# Redesigning an antibody Fv against protein-L-isoaspartate O-methyltransferase

The target is protein-L-isoaspartate O-methyltransferase from the Microgenomates group, possibly a single domain of it: MTTREEMLETIRRYGVVDERVLAVLAGVDRAKFIAKEWKGVAYEDRPIPIGHEQTISQPYTVARMIELLVQSAKFIVQSSKVLEIGTGSGWQTGILAKLFAQVYSVEVIPELAERAGEILGKLKVQNAKLKVGDGKEGWREFAPYDGIICGANAQEAPRAWGDESKGGDEMGEF

The starting Fv, with VH and VL each numbered sequentially: VH: EVQLQESGPGLVKPGGSLSLSCAASGFTFSDYDMSWVRQTPERGLEWVAYIDDDGSITYAPSTVKGRFTVSRDNAKNTLYLQMNSLTSEDTAVYYCAASDLLWGNIFVYWGQGTLVTVSS VL: DIQMTQSPASLSASVGDRVTITCRASENVYLLLAWYQQKPGKSPKLLVYNADTLQEGVPSRFSGSGSGTDFSLTISSLQPEDFATYYCQHALSDSVTFGSGTKLEIK

Here is the predicted structure of the unmutated complex.
Amino acid sequence: MTTREEMLETIRRYGVVDERVLAVLAGVDRAKFIAKEWKGVAYEDRPIPIGHEQTISQPYTVARMIELLVQSAKFIVQSSKVLEIGTGSGWQTGILAKLFAQVYSVEVIPELAERAGEILGKLKVQNAKLKVGDGKEGWREFAPYDGIICGANAQEAPRAWGDESKGGDEMGEF
Amino acid sequence: EVQLQESGPGLVKPGGSLSLSCAASGFTFSDYDMSWVRQTPERGLEWVAYIDDDGSITYAPSTVKGRFTVSRDNAKNTLYLQMNSLTSEDTAVYYCAASDLLWGNIFVYWGQGTLVTVSS
Amino acid sequence: DIQMTQSPASLSASVGDRVTITCRASENVYLLLAWYQQKPGKSPKLLVYNADTLQEGVPSRFSGSGSGTDFSLTISSLQPEDFATYYCQHALSDSVTFGSGTKLEIK
């Protein structure tokens, strides 16, 4: 059975070196976002089903996308506000909430949004707001954002989300 | 008020077994991972068992693996430790401890401790 | 298992002194390092987690620093109630070990 330490070692071997990102991935326990029957494989470097034909994304992919977002930011990350498109399991949402001042997350599937909200509440994550909605429309009430990121398993993000980014900042895509 | 209360002290002969319990109150027990940590003056603090919030994942270090079994009953807000094949090396104060779920095994609540003595 | 080496094993100091206690991990533990204070006859008390974050209610004279393998706890102006034993601990959920402790005594 793969351990959390082994998951982090795999991510590091694949080239993710930012210590803050790695520490937050370690601290926001992926197993808490996974259904009971799948917890035995929680730390394997692969997507795992979470229902509704969705998955919690591969650990490396999540780590790499967040590292790229953090590296591209011209702002102090802890004072920054980000938009996540595709809450999914809520695991990436929790990681973003430990790195950024405020996270706004949009999920089209109501059952996934509700479950992610419950998990994040149980973990005492207080700086993430979730909304059920069409990810293609973003979340204009709290725009502009310092960055916009898609869930790791999203197909493609419309470039139109740039309208909600501050000053043409780059956003992470999956 | 947060409370973790271990079962009373125990005396057992080498090769024997002992069960510990820890009653939790003042917080939502099912929101916390739980651990057993033991202590002697000579060896300091030693982590000896872990169980996650819903009981799906358990862990014990090699020093006690196969001899110690941790379990929990979330309906009763109680943590358990079954200790088998005890030796004098297992004499210690045993604490139950609750971990914040977000940052791994950071022990935010501790019981008062209970003394386990393994002696002929 | 990851071993935690604390230094010094004991330390004598006076009220008002600045003291620093160190902790070294045998492997990279990132920022997942906690510090505990324990007074005689009492349970340990969490002081610092995630290397540098103070637990709620802990006086600001305590501070933690470090990353990777090398960490320290500093008390900027020692108070009478700070004489205790201090333990570091790495916080990886399936591989937890504590340091051997540093006993801080009044000079």

Every structure and every effect on binding here comes from computational prediction, and none has been measured.

1. The first variant is VH Ser30Thr + Leu101Tyr. Ser30, in CDR-H1, makes a backbone hydrogen bond to the target's Lys122, while Leu101, in CDR-H3, rests against the target's Lys32, Lys122 and Leu123. The predicted consequence is preserved binding, so the starting design stays. Thr30 only grazes Lys122, and Tyr101 covers the same residues as leucine. Their hydrocarbon portions seem to accept an aliphatic or an aromatic partner.

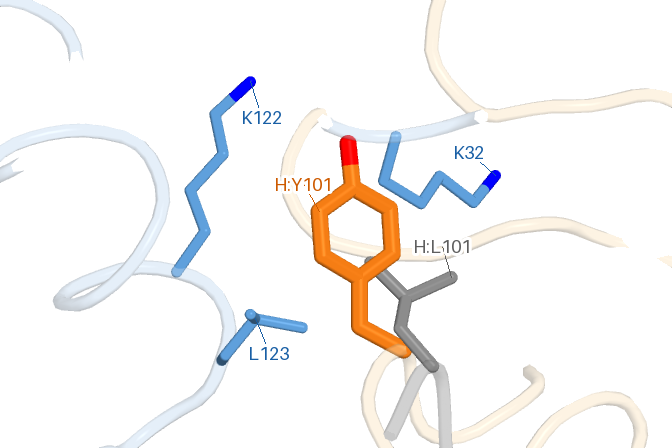
VH Leu101Tyr beside the target's Lys32, Lys122 and Leu123, with the old side chain in gray, the new one in orange and target residues in blue. Dashes in these pictures mark polar contacts in a single prediction; the text follows the consensus of the predictions, so the two can differ.

2. VH Tyr32Phe + Tyr50Phe removes two hydroxyl groups. Tyr32, in CDR-H1, hydrogen-bonds to the target's Lys124, and Tyr50, in CDR-H2, brushes its Lys32. Predicted affinity is retained, and the starting design remains the best so far. Neither phenylalanine keeps a stable contact with the target, which suggests that the bond to Lys124 contributes little.

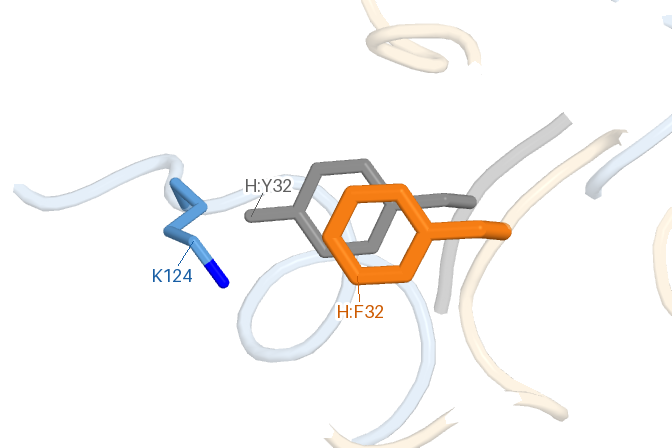
VH Tyr32Phe and the target's Lys124.

3. VH Gly104Val adds a side chain in CDR-H3, where glycine lies only lightly against the target's Arg4 and Gly27. Against the best design so far, it likely ties on binding and is not kept. Valine packs against the target's Arg4, Gly27 and Asp29, but VH Leu101 loses its contact with Lys122. There appears to be room here, though the gain and loss may cancel.

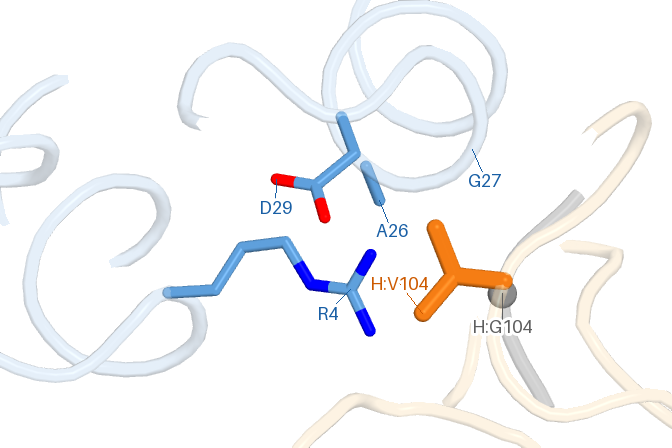
VH Gly104Val with the target's Arg4, Ala26, Gly27 and Asp29.

4. VL Tyr30Leu replaces a CDR-L1 tyrosine that hydrogen-bonds to the target's Arg12 and lies across its helical Leu22 and Ala23. The variant's computed affinity is similar, and it is set aside. Leucine gives up the hydrogen bond but covers the target's Glu19, Leu22 and Ala23. Nearby, VL Asp94 gains a salt bridge to Arg4, while VL Leu31 and Leu32 lose their packing on Ala23 and Ala26. Hydrophobic coverage may matter more at position 30 than the hydroxyl does.

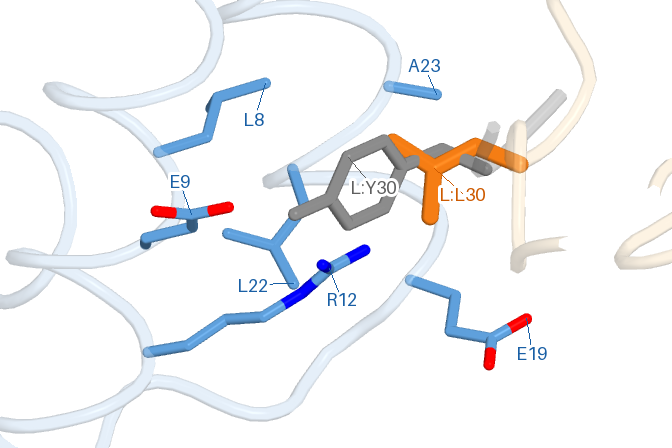
VL Tyr30Leu with the target's Leu8, Glu9, Arg12, Glu19, Leu22 and Ala23.

5. VL Ser93Gly strips the side chain from a CDR-L3 serine that just reaches the target's Arg4. This makes the Fv an equivalent binder in the prediction, so the starting design stands. Glycine has only glancing contact with the target's Arg4 and Glu5, and the serine was probably offering little to lose.

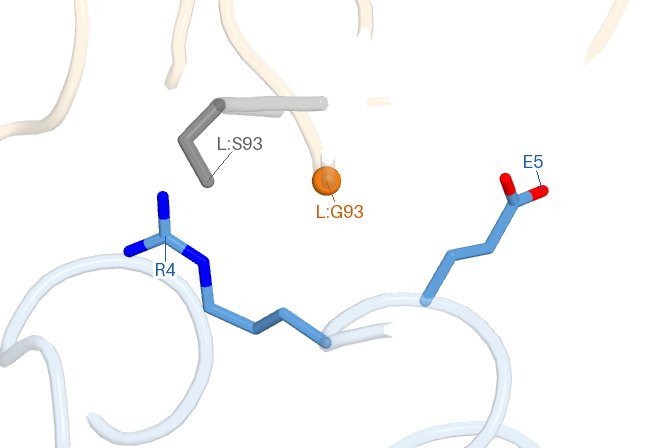
VL Ser93Gly near the target's Arg4 and Glu5.

6. Next comes VH Leu102Arg + VL Ala91Ser. Leu102, in CDR-H3, packs against the target's Val28 and Lys98 and shares a backbone-to-backbone hydrogen bond with Val28. Ala91, in CDR-L3, has no lasting target contact. The predicted consequence is strengthened binding, and both substitutions are carried forward. Arg102 makes a backbone hydrogen bond to the target's Lys98 and lies along Lys124, while VH Trp103 loses contact with Gly27. Arginine's reach may help, since no salt bridge forms. Ser91 stays off the target, but an indirect contribution cannot be excluded.

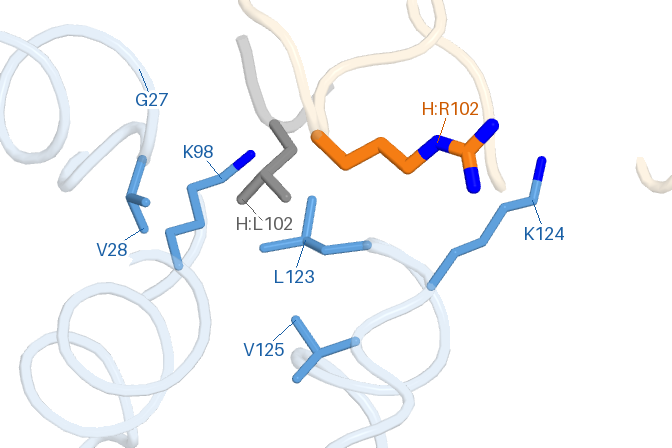
VH Leu102Arg with the target's Gly27, Val28, Lys98, Leu123, Lys124 and Val125.

7. VH Asp53Pro + VL Asp94Asn removes two negative charges. Asp53, in CDR-H2, forms salt bridges with the target's Lys32 and Lys122, and Asp94, in CDR-L3, sits against its Thr3. Predicted affinity is diminished versus the best design so far, and the pair is dropped. Pro53 merely brushes Lys32, and Asn94 skims the target's Thr3, Arg4 and Tyr43. VH Arg102 also loses its bond to Lys98. New contacts elsewhere, including a salt bridge from VH Asp31 to Lys122, do not compensate. Losing Asp53's charge pairing is a plausible cause, though either substitution could be responsible.

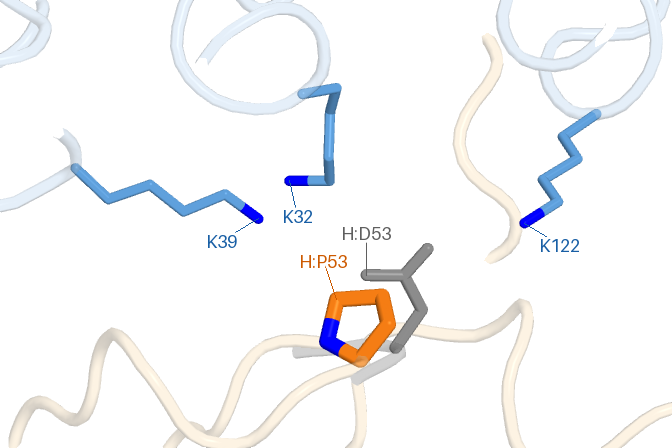
VH Asp53Pro with the target's Lys32, Lys39 and Lys122.

8. VL Leu31Phe + Asp94Glu enlarges two side chains. Leu31, in CDR-L1, rests on the target's Ala23, and Asp94 on its Thr3. Against the best design so far, the variant likely wins on binding, and both substitutions are kept. Phe31 stays on Ala23, while Glu94 forms a salt bridge with the target's Arg4 and a hydrogen bond with Tyr43. VL Leu92 also picks up contact with Glu5. The extra methylene probably brings the acid within reach of these partners, although the phenyl ring may share the credit.

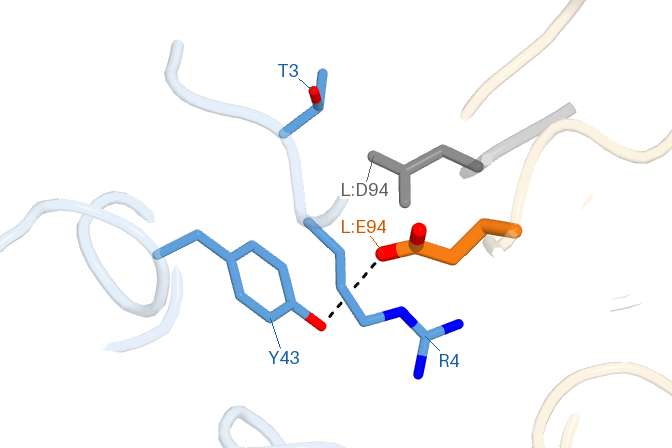
VL Asp94Glu with the target's Thr3, Arg4 and Tyr43.

9. VH Asp31Ile + Asp33Gln changes two CDR-H1 acids. Asp31 packs against and forms a salt bridge with the target's Lys122. Asp33 pairs with the target's Lys32 but also sits near the like-charged Asp29. The variant's computed affinity is far lower, and it is discarded. The complex cannot be placed reliably, so its new contacts are unknown. Presumably the lost attraction to the lysines outweighs any relief from repulsion.

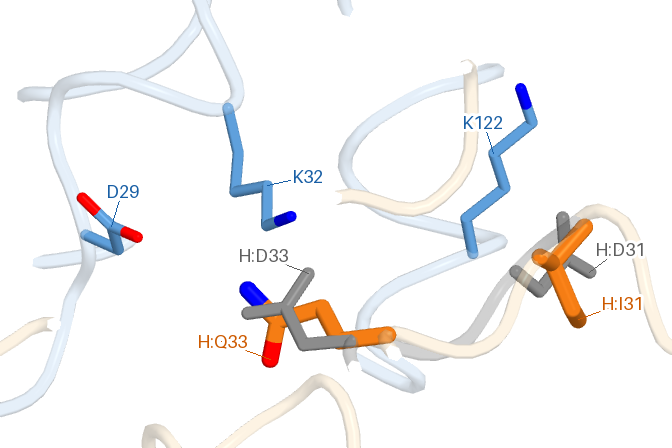
VH Asp31Ile + Asp33Gln with the target's Asp29, Lys32 and Lys122.

10. VL Tyr30Asn + Phe31Ile replaces neighboring aromatic rings. Tyr30 spans the target's Glu19, Leu22 and Ala23, and Phe31 sits on Ala23. This makes the Fv a much poorer predicted binder, and neither substitution is kept. Both new residues pack only against Ala23. Since leucine was tolerated at position 30, asparagine may be too short and polar to cover this helix. The β-branched Ile31 could also contribute.

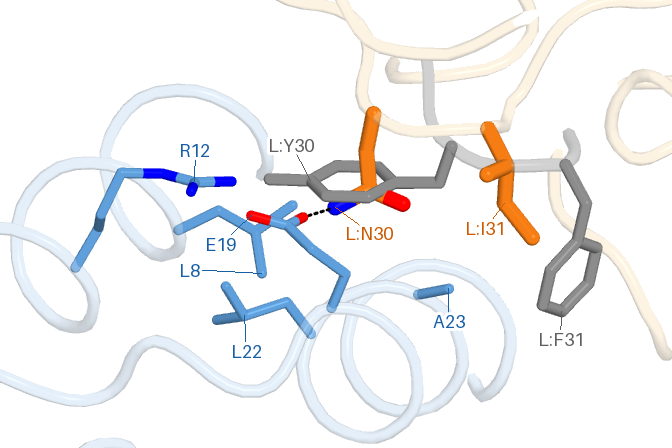
VL Tyr30Asn + Phe31Ile with the target's Leu8, Arg12, Glu19, Leu22 and Ala23.

11. VH Asp31Tyr + Asp33Val puts an aromatic and a small branched residue where the aspartates pair with the target's Lys122 and Lys32. The predicted consequence is greatly weakened binding, so the best design so far is unchanged. No trustworthy bound arrangement emerges. Two different neutral pairs have now fared alike, which points to the missing charges more than to any particular shape.

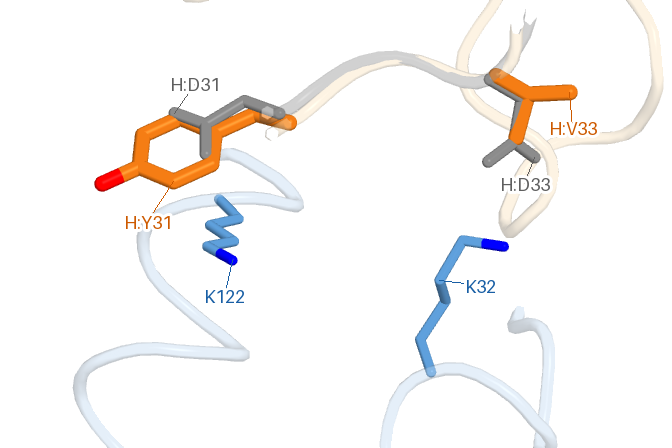
VH Asp31Tyr + Asp33Val, laid onto the earlier design's pose, with the target's Lys32 and Lys122.

12. VH Asp31Ala + VL Leu32Gly trims a side chain on each chain. Asp31 pairs with the target's Lys122, and Leu32, in CDR-L1, lightly touches its Ala23, Ala26 and Gly27. Predicted affinity is sharply diminished, and the variant is dropped. Again the binding geometry is too uncertain to read. VH Asp33 is intact this time, so suspicion falls on the loss of Asp31. However, Asp31 is never changed alone, and glycine could itself loosen CDR-L1.

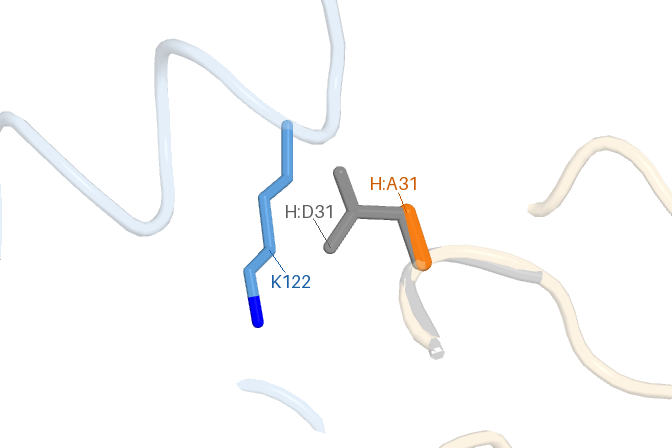
VH Asp31Ala, laid onto the earlier design's pose, with the target's Lys122.

13. VH Gly104Leu returns to the CDR-H3 glycine, which now just grazes the target's Gly27. Against the best design so far, it likely wins on binding and is carried forward. Leucine packs against the target's Arg4, and its backbone hydrogen-bonds to that of Gly27. VH Leu101 gains contact with Lys122, and VL Leu92 trades packing on Glu5 for a backbone hydrogen bond to Arg4, while VL Glu94 loses its bond to Tyr43. Leucine's length and lack of β-branching may seat the loop better than valine did, although valine was tried in an earlier design.

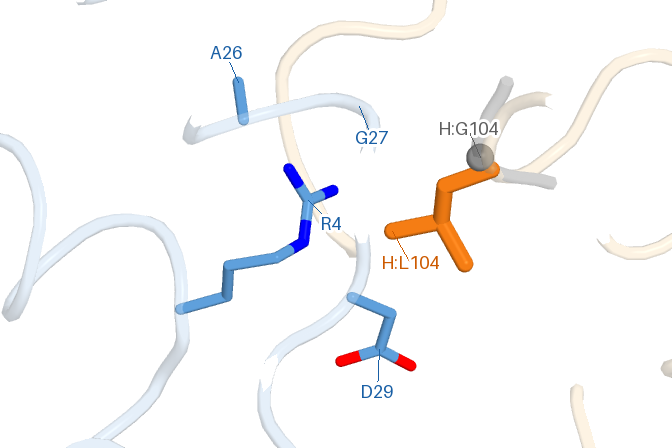
VH Gly104Leu with the target's Arg4, Ala26, Gly27 and Asp29.

14. VL Ser93Thr adds a methyl group to the CDR-L3 serine, which now lies against the target's Glu5. The variant's computed affinity is higher, and the substitution is kept. Threonine holds the Glu5 contact and adds a backbone hydrogen bond to the target's Arg4. VH Leu104 gains contact with Asp29, and VL Glu27 no longer sits close to the like-charged Glu5. Glycine made no difference here earlier, so threonine may be supplying a loop-steadying effect that neither smaller residue offers.

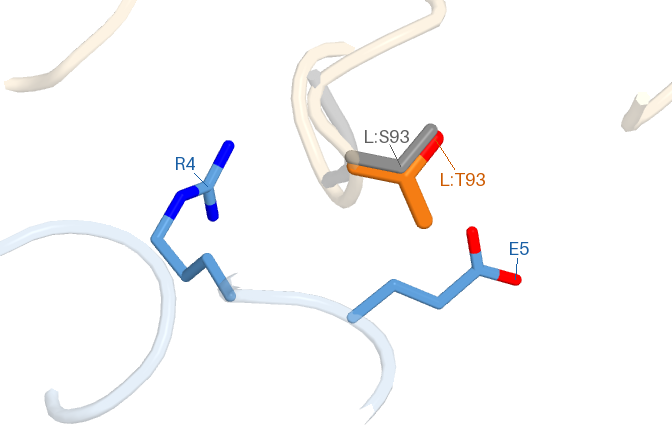
VL Ser93Thr with the target's Arg4 and Glu5.

The best design overall carries VH Leu102Arg + Gly104Leu and VL Leu31Phe + Ala91Ser + Ser93Thr + Asp94Glu. It is predicted to bind far better than the starting Fv, with a confidently modelled interface.

Its sequence is: VH: EVQLQESGPGLVKPGGSLSLSCAASGFTFSDYDMSWVRQTPERGLEWVAYIDDDGSITYAPSTVKGRFTVSRDNAKNTLYLQMNSLTSEDTAVYYCAASDLRWLNIFVYWGQGTLVTVSS VL: DIQMTQSPASLSASVGDRVTITCRASENVYFLLAWYQQKPGKSPKLLVYNADTLQEGVPSRFSGSGSGTDFSLTISSLQPEDFATYYCQHSLTESVTFGSGTKLEIK

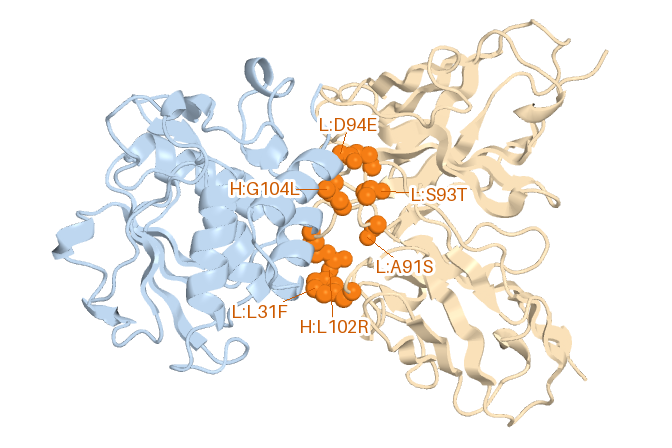
The final complex, with the target in pale blue, the Fv in pale orange and the side chains that differ from the start as orange spheres.

The predictions favor acids facing this target's lysines. In the final model, VH Asp33 pairs with the target's Lys32, Asp53 with Lys122, and Asp52 and Asp54 with Lys39. VH Asp31 also looks worth keeping, although it makes no firm contact in that model.

In CDR-H3, the models favor large side chains: leucine or tyrosine at VH 101, Arg102 along the target's Lys124, Trp103 against Val24, Gly27 and Lys98, and Leu104 against Arg4 and Asp29. The target's helix around Leu22 and Ala23 suits hydrophobic cover, from tyrosine or leucine at VL 30, with Phe31 and Leu32 alongside. Near the target's N-terminus, VL Leu92 and Thr93 make backbone hydrogen bonds to Arg4, and Glu94 ends up bonding to the backbone of Arg4 and Glu5.

The changes to avoid, all inferred from paired substitutions, are neutralizing VH Asp31, Asp33 or Asp53 and thinning the hydrophobic face of CDR-L1.